The binder covers a surface of a class I SAM-dependent methyltransferase that is built from several helices and neighboring loops. This surface offers a tryptophan among other aromatic and aliphatic side chains, exposed stretches of backbone, an acidic patch and a basic helical face. The binder is a nanobody (VHH) that meets it mainly through CDR2 and CDR3, with help from CDR1 and the framework.

Target sequence: MDLWKFYHVTSMHNIVGSPMSAMKRDELIALLKLPPGATVLDIACGKGETLTQLAEQYDVSGVGVDLSPYCVEDTKRKLRERVPSADIEILELDGAEYKPDRMFDLTMCIGASWVYGGHRGTLQTLKSMTKPGGLVWVGEPYWLKEPVEEYLVAEGCSKETFGSHHENVLIGEQEGLLPLYTAVSSKDDWDRYEALQWYAAEDFTSKHPDDPDVEEILQRVAHKRTKYLRWGRDTLGWALYLFRKSV

Starting nanobody sequence: EVQLLESGGGEVQPGGSLRLSCAASGFTLRTYPMSWYRQAPGKQREWVSVIYRIGTTNYAESVKGRFTISRDNAKNTLYLQMSSLRAEDTAVYYCAKAKLPGSPPYGDGLLYWGQGTLVTVKP

All structures and outcomes here are computed predictions about the interface, and none has been checked by experiment. Numbering runs sequentially along each chain rather than following an antibody scheme, and residues belong to the binder unless assigned to the target. Each variant is made from, and compared with, the best design so far, called the baseline.

## Variant 1: T56I and Y106W

With T56I and Y106W in place, the nanobody is predicted to bind the target better. In CDR2, Ile56 rests against target Gly117 as threonine does. In CDR3, Trp106 keeps the tyrosine's contacts with target Cys157, Thr161 and Phe162 and also reaches target Trp114. The larger ring may fill this partly aromatic site more completely, although the two substitutions are not tested apart. Both enter the baseline.

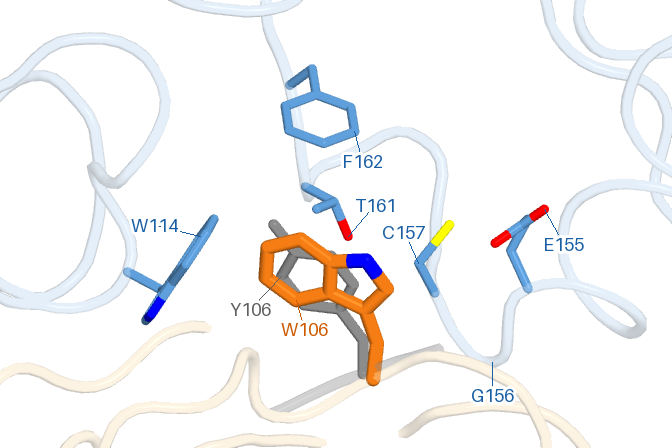
Y106W beside target Trp114, Cys157, Thr161 and Phe162, with the old side chain in gray, the new one in orange and target residues in blue. Throughout, dashed lines are the polar contacts of just the one model drawn; some don't hold up in repeat predictions, and the text doesn't count them.

## Variant 2: N58F and L100I

If N58F with L100I is tested, it is expected to come out far behind the baseline. Asn58 hydrogen-bonds to the backbone of target Glu160, and Leu100 lies against target Leu3 and Trp4. The variant cannot be placed reliably, so its new contacts are unknown. Phenylalanine cannot make that hydrogen bond, and β-branched isoleucine may fit less well than leucine, so either could be responsible. Neither is kept.

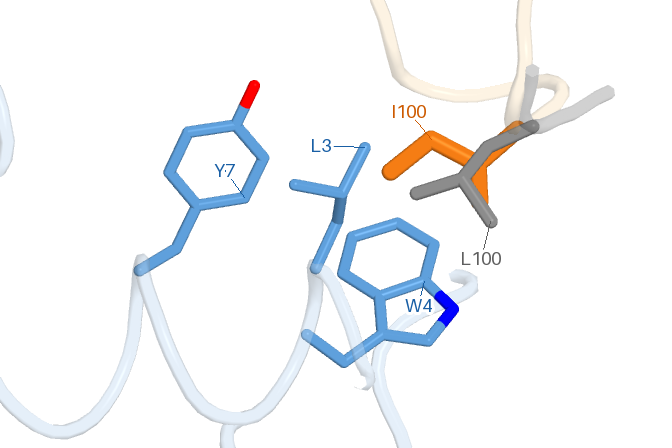
L100I near target Leu3, Trp4 and Tyr7.

## Variant 3: Y52L, I56S and D108E

Y52L, I56S and D108E yield a binder predicted to grip the target far less firmly. In the baseline, Tyr52 contacts target Trp114 and Gly117, Ile56 meets the same glycine, and Asp108 only grazes target Lys227. No dependable bound structure emerges for the variant. Shrinking two CDR2 side chains may loosen their packing, though the longer acid at 108 could also contribute. The baseline stands.

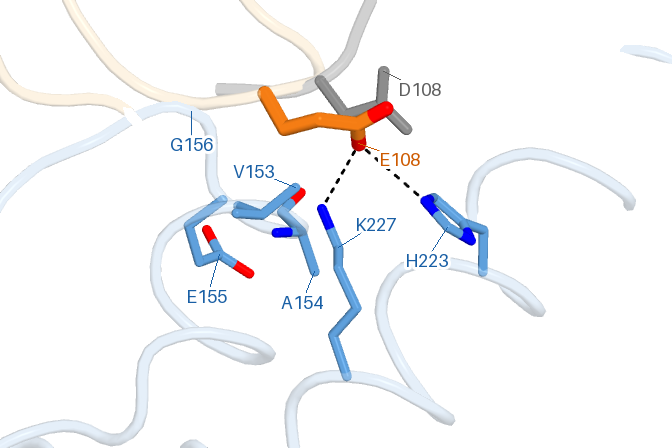
D108E with target Ala154, Glu155, His223 and Lys227.

## Variant 4: I56E, D108I and L110P

Taken together, I56E, D108I and L110P amount to a large predicted setback. They put a charge where Ile56 meets target Gly117, remove an acid near target Lys227, and replace a leucine that brushes target Leu3. Proline also restricts the backbone and might distort CDR3. These explanations remain conjecture because the binding mode is unresolved, and all three substitutions are dropped.

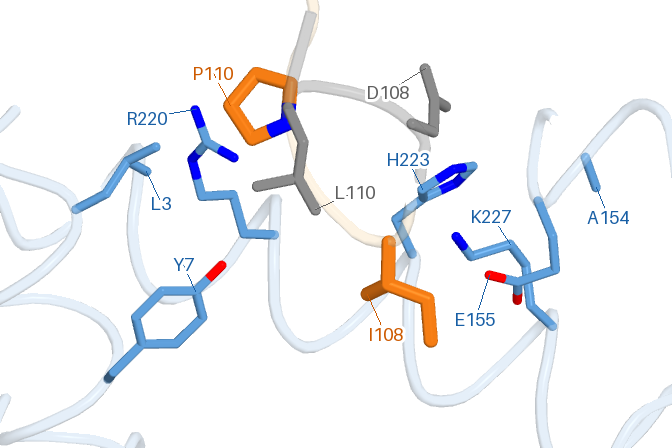
D108I and L110P, laid onto the earlier design's pose, near target Leu3, Tyr7, His223 and Lys227.

## Variant 5: I54M

Carrying I54M, the nanobody is predicted to bind worse than the baseline. Ile54 sits against target Tyr116, whereas Met54 contacts target Ala96 instead. Trading an aromatic partner for a small one, with a more flexible side chain to immobilize, is a plausible cost. Ile54 stays.

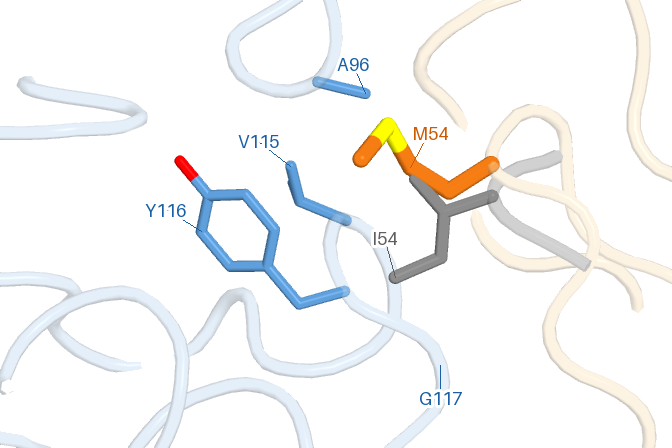
I54M beside target Ala96 and Tyr116.

## Variant 6: I54W and D108L

When I54W and D108L are modeled, the complex is strongly destabilized. The original residues touch target Tyr116 and, lightly, target Lys227, while their replacements cannot be located with confidence. Tryptophan may be too bulky at 54, and leucine at 108 offers no charge to the target's basic helix. The effects cannot be separated, and the baseline is unchanged.

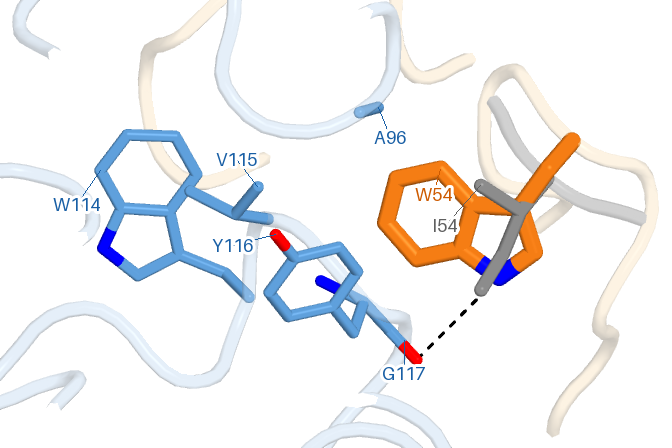
I54W among target Ala96, Trp114, Val115 and Tyr116.

## Variant 7: T31P, R53T and W106F

With T31P, R53T and W106F in place, predicted binding is weaker. Pro31 gains a faint contact with target Asp94, where Thr31 has no steady partner. Arg53 forms salt bridges with target Asp94 and Glu97, but Thr53 only touches target Ala96. Phe106 retains target Cys157, Thr161 and Phe162 while losing target Trp114. The lost charge pairing and the smaller ring are both plausible causes. None of the three is retained.

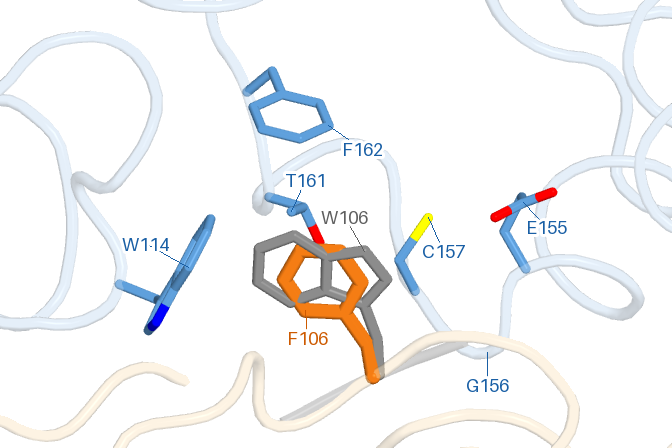
W106F with target Trp114, Cys157, Thr161 and Phe162.

## Variant 8: Y52W, K99I and P104D

A test of Y52W, K99I and P104D is expected to put this variant far behind the baseline. Tyr52 and Pro104 both lean on target Trp114, and Lys99 touches target Leu3 while lying near the like charge of target Arg220. The variant has no trustworthy docked arrangement. Any relief of repulsion at 99 may be outweighed by added bulk and charge around the target tryptophan. The variant is discarded.

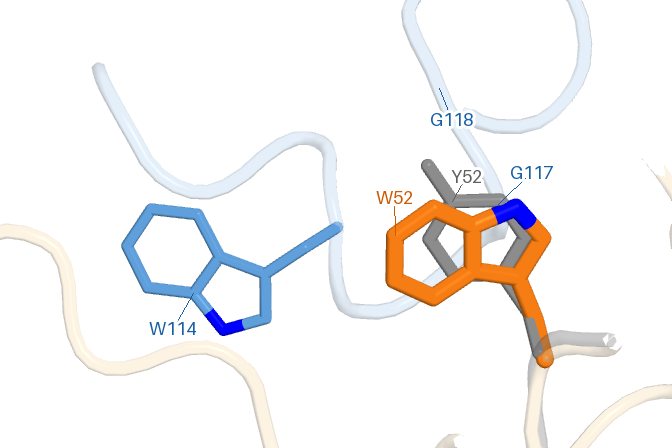
Y52W, superimposed on the earlier design's pose, beside target Trp114, Gly117 and Gly118.

## Variant 9: G109D and L110N

G109D and L110N yield a binder with a firmer predicted grip than the baseline. Gly109 has no steady contact, whereas Asp109 makes a backbone hydrogen bond to target Arg220 and brings negative charge to the basic helix. Asn110 exchanges the leucine's marginal contact with target Leu3 for a hydrogen bond to target Tyr7. Either new interaction could account for the gain, and both substitutions are carried forward.

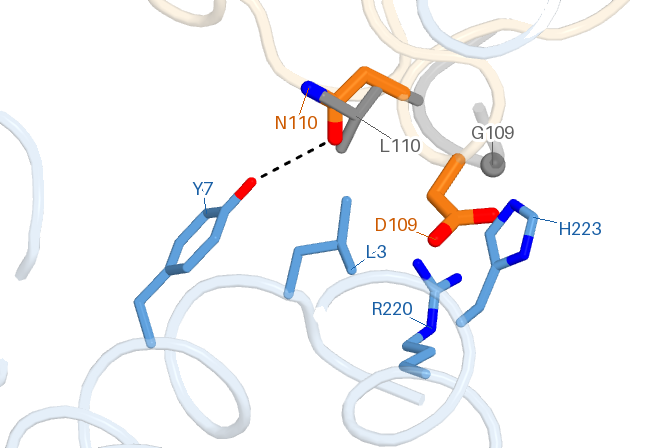
G109D and L110N near target Leu3, Tyr7, Arg220 and His223.

## Variant 10: G102I, W106L and N110M

The computed verdict on G102I, W106L and N110M is a large setback. In the baseline, the Gly102 backbone hydrogen-bonds to target Trp114, Trp106 spans target Trp114 and Phe162, and Asn110 bonds to target Tyr7. Modeling does not settle on a complex for the variant. A branched residue at 102 may strain the loop, and leucine lacks the broad ring at 106, but no substitution is isolated. The baseline holds.

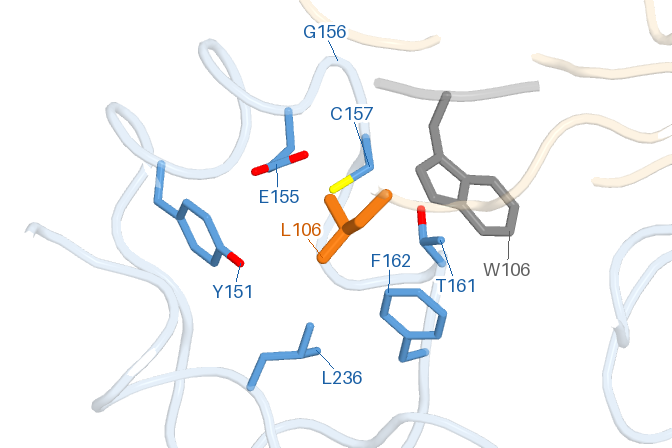
W106L, laid onto the earlier design's pose, with target Tyr151, Cys157, Thr161 and Phe162.

## Variant 11: I56V, W106F and D109A

Carrying I56V, W106F and D109A, the nanobody is predicted to bind far worse. The substitutions trim side chains facing target Gly117, Trp114 and Arg220, respectively, and the resulting orientation is uncertain. Phe106 still allows a defined complex in variant 7, so several losses may be adding up here, including the charge at 109. None is adopted.

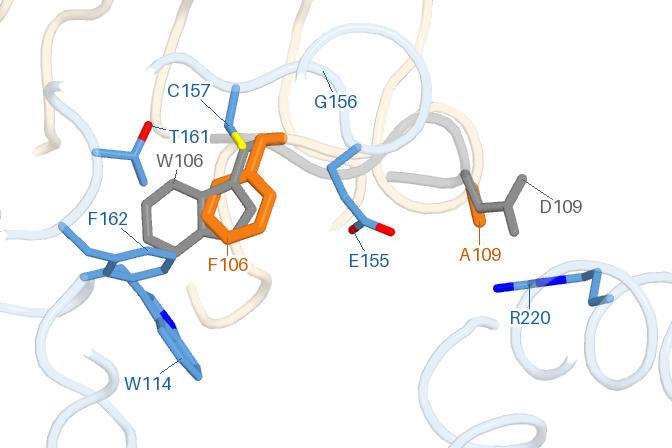
W106F and D109A with target Trp114, Cys157, Phe162 and Arg220.

## Variant 12: R53K

When R53K is modeled, the complex is stabilized. Like arginine, Lys53 lies against target Asp94, Ala96 and Glu97 and forms salt bridges with both acids. The gain belongs to this single substitution, although the unchanged contacts do not explain it. Lys53 joins the baseline.

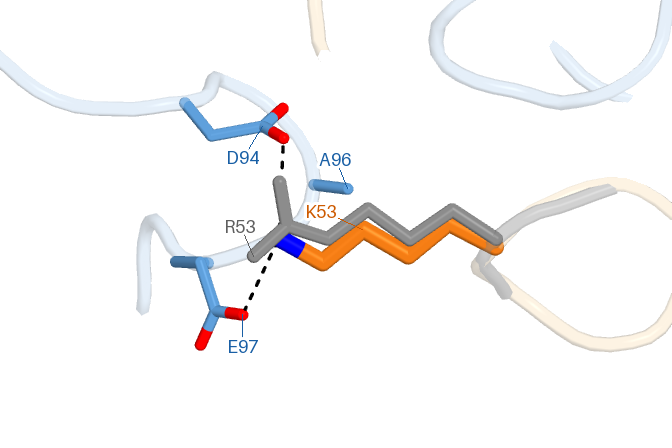
R53K facing target Asp94, Ala96 and Glu97.

## Variant 13: S103G

With S103G in place, predicted binding is about the same. Serine and glycine both only skim target Trp114, which suggests that the hydroxyl contributes little. The baseline keeps Ser103.

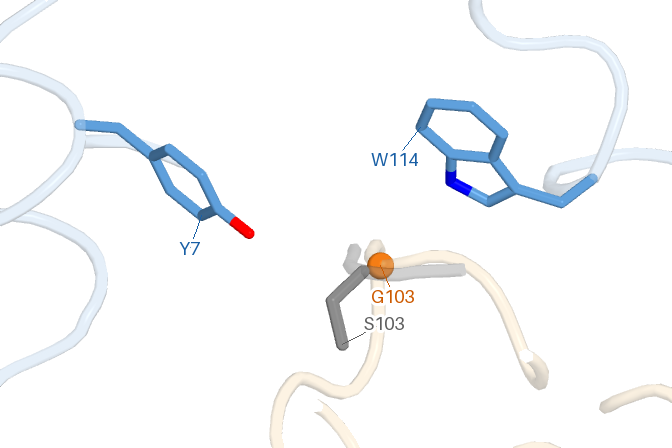
S103G near target Tyr7 and Trp114.

## Variant 14: I54V, S103G and N110M

If I54V, S103G and N110M are tested together, they are expected to come out ahead of the baseline. Val54 keeps target Tyr116 and adds target Ala96, while Gly103 remains at the edge of target Trp114. Met110 replaces the hydrogen bond to target Tyr7 with packing against target Leu3 and Tyr7. Framework Trp47 also gains contact with target Glu160. Since S103G alone is neutral, the benefit probably comes from position 54, position 110 or both. All three substitutions are carried forward.

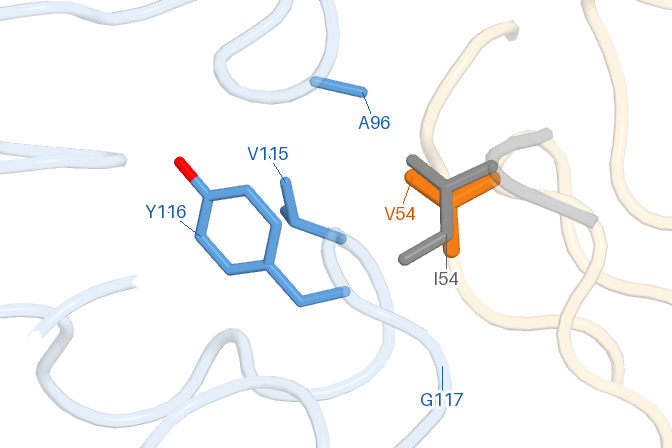
I54V beside target Ala96 and Tyr116.

## Variant 15: Y52T and W106Y

Y52T and W106Y yield a binder predicted to hold the target far less firmly. Tyr52 and Trp106 both contact target Trp114, and with both replaced no reliable binding geometry is found. Tyr106 is compatible with a defined complex in the starting design, so suspicion falls on losing the ring at 52, or on weakening both contacts at once. Neither substitution is kept.

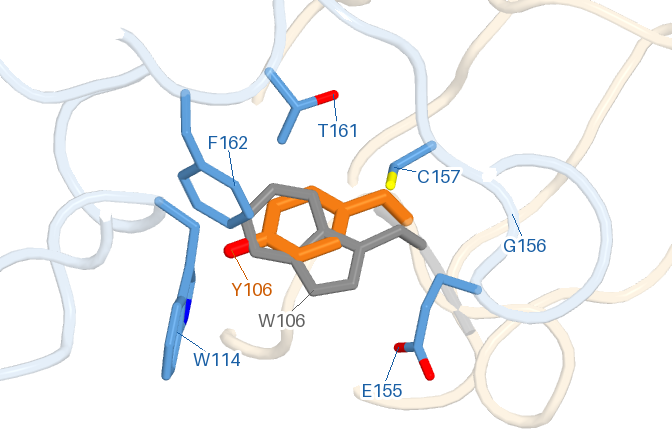
W106Y with target Trp114, Cys157, Thr161 and Phe162.

## Variant 16: G102F and D109W

In sum, G102F and D109W are a large predicted setback. Phe102 preserves the backbone hydrogen bond to target Trp114 and adds contacts with target Ala44, Asp66, Leu67, Asp94, Gly95 and Val115. Trp109 lies against target Arg220 and His223 but loses the aspartate's backbone hydrogen bond and salt bridge to that arginine. Asp108 also loses its bonds to target His223 and Lys227, and Trp47 leaves target Glu160. The added packing apparently fails to repay the lost polar interactions, and the variant is dropped.

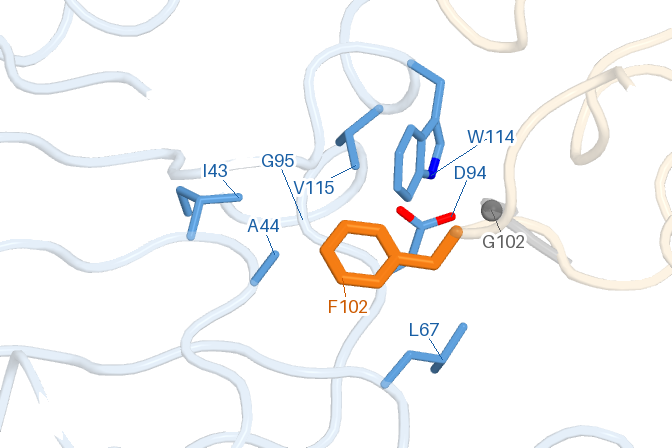
G102F among target Ala44, Leu67, Asp94, Gly95, Trp114 and Val115.

## The final design and what the target favors

The best design is variant 14, which carries R53K, I54V, T56I, S103G, Y106W, G109D and L110M. It is predicted to bind far better than the starting nanobody, and its interface is modeled with confidence.

Final nanobody sequence: EVQLLESGGGEVQPGGSLRLSCAASGFTLRTYPMSWYRQAPGKQREWVSVIYKVGITNYAESVKGRFTISRDNAKNTLYLQMSSLRAEDTAVYYCAKAKLPGGPPWGDDMLYWGQGTLVTVKP

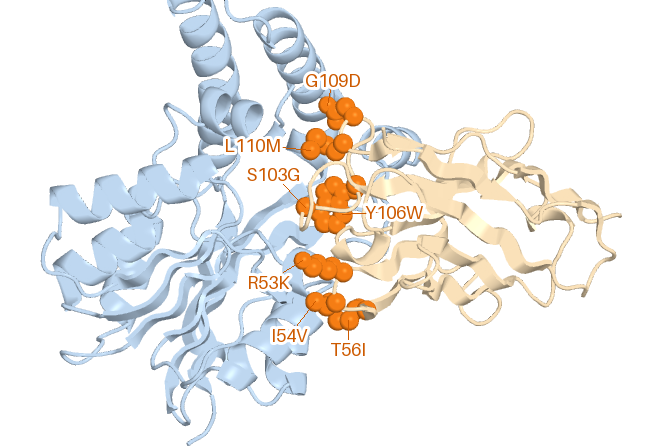
The whole final complex, with the target in pale blue, the binder in pale orange and side chains that differ from the start as orange spheres.

The predictions favor a binder that surrounds target Trp114 with Tyr52, Pro104, the backbone of Gly102 and a large aromatic at 106. Tryptophan suits that position, reaching target Cys157, Thr161 and Phe162 as well. They also favor complementary charges: a positive residue at 53, preferably lysine, for target Asp94 and Glu97, and aspartates at 108 and 109 for target Arg220, His223 and Lys227.

Nonpolar residues of modest size complete the favored interface, with valine at 54 against target Ala96 and Tyr116, isoleucine at 56 over target Gly117, and Leu100 and Met110 along the target's N-terminal helix. Position 103 accepts serine or glycine.

The predictions argue against methionine at 54. They also disfavor replacing Tyr52, shrinking Trp106, placing bulky residues at 54 or 102, and removing the charges at 53, 108 or 109, although these cautions rest on combined substitutions and are less certain for any one position.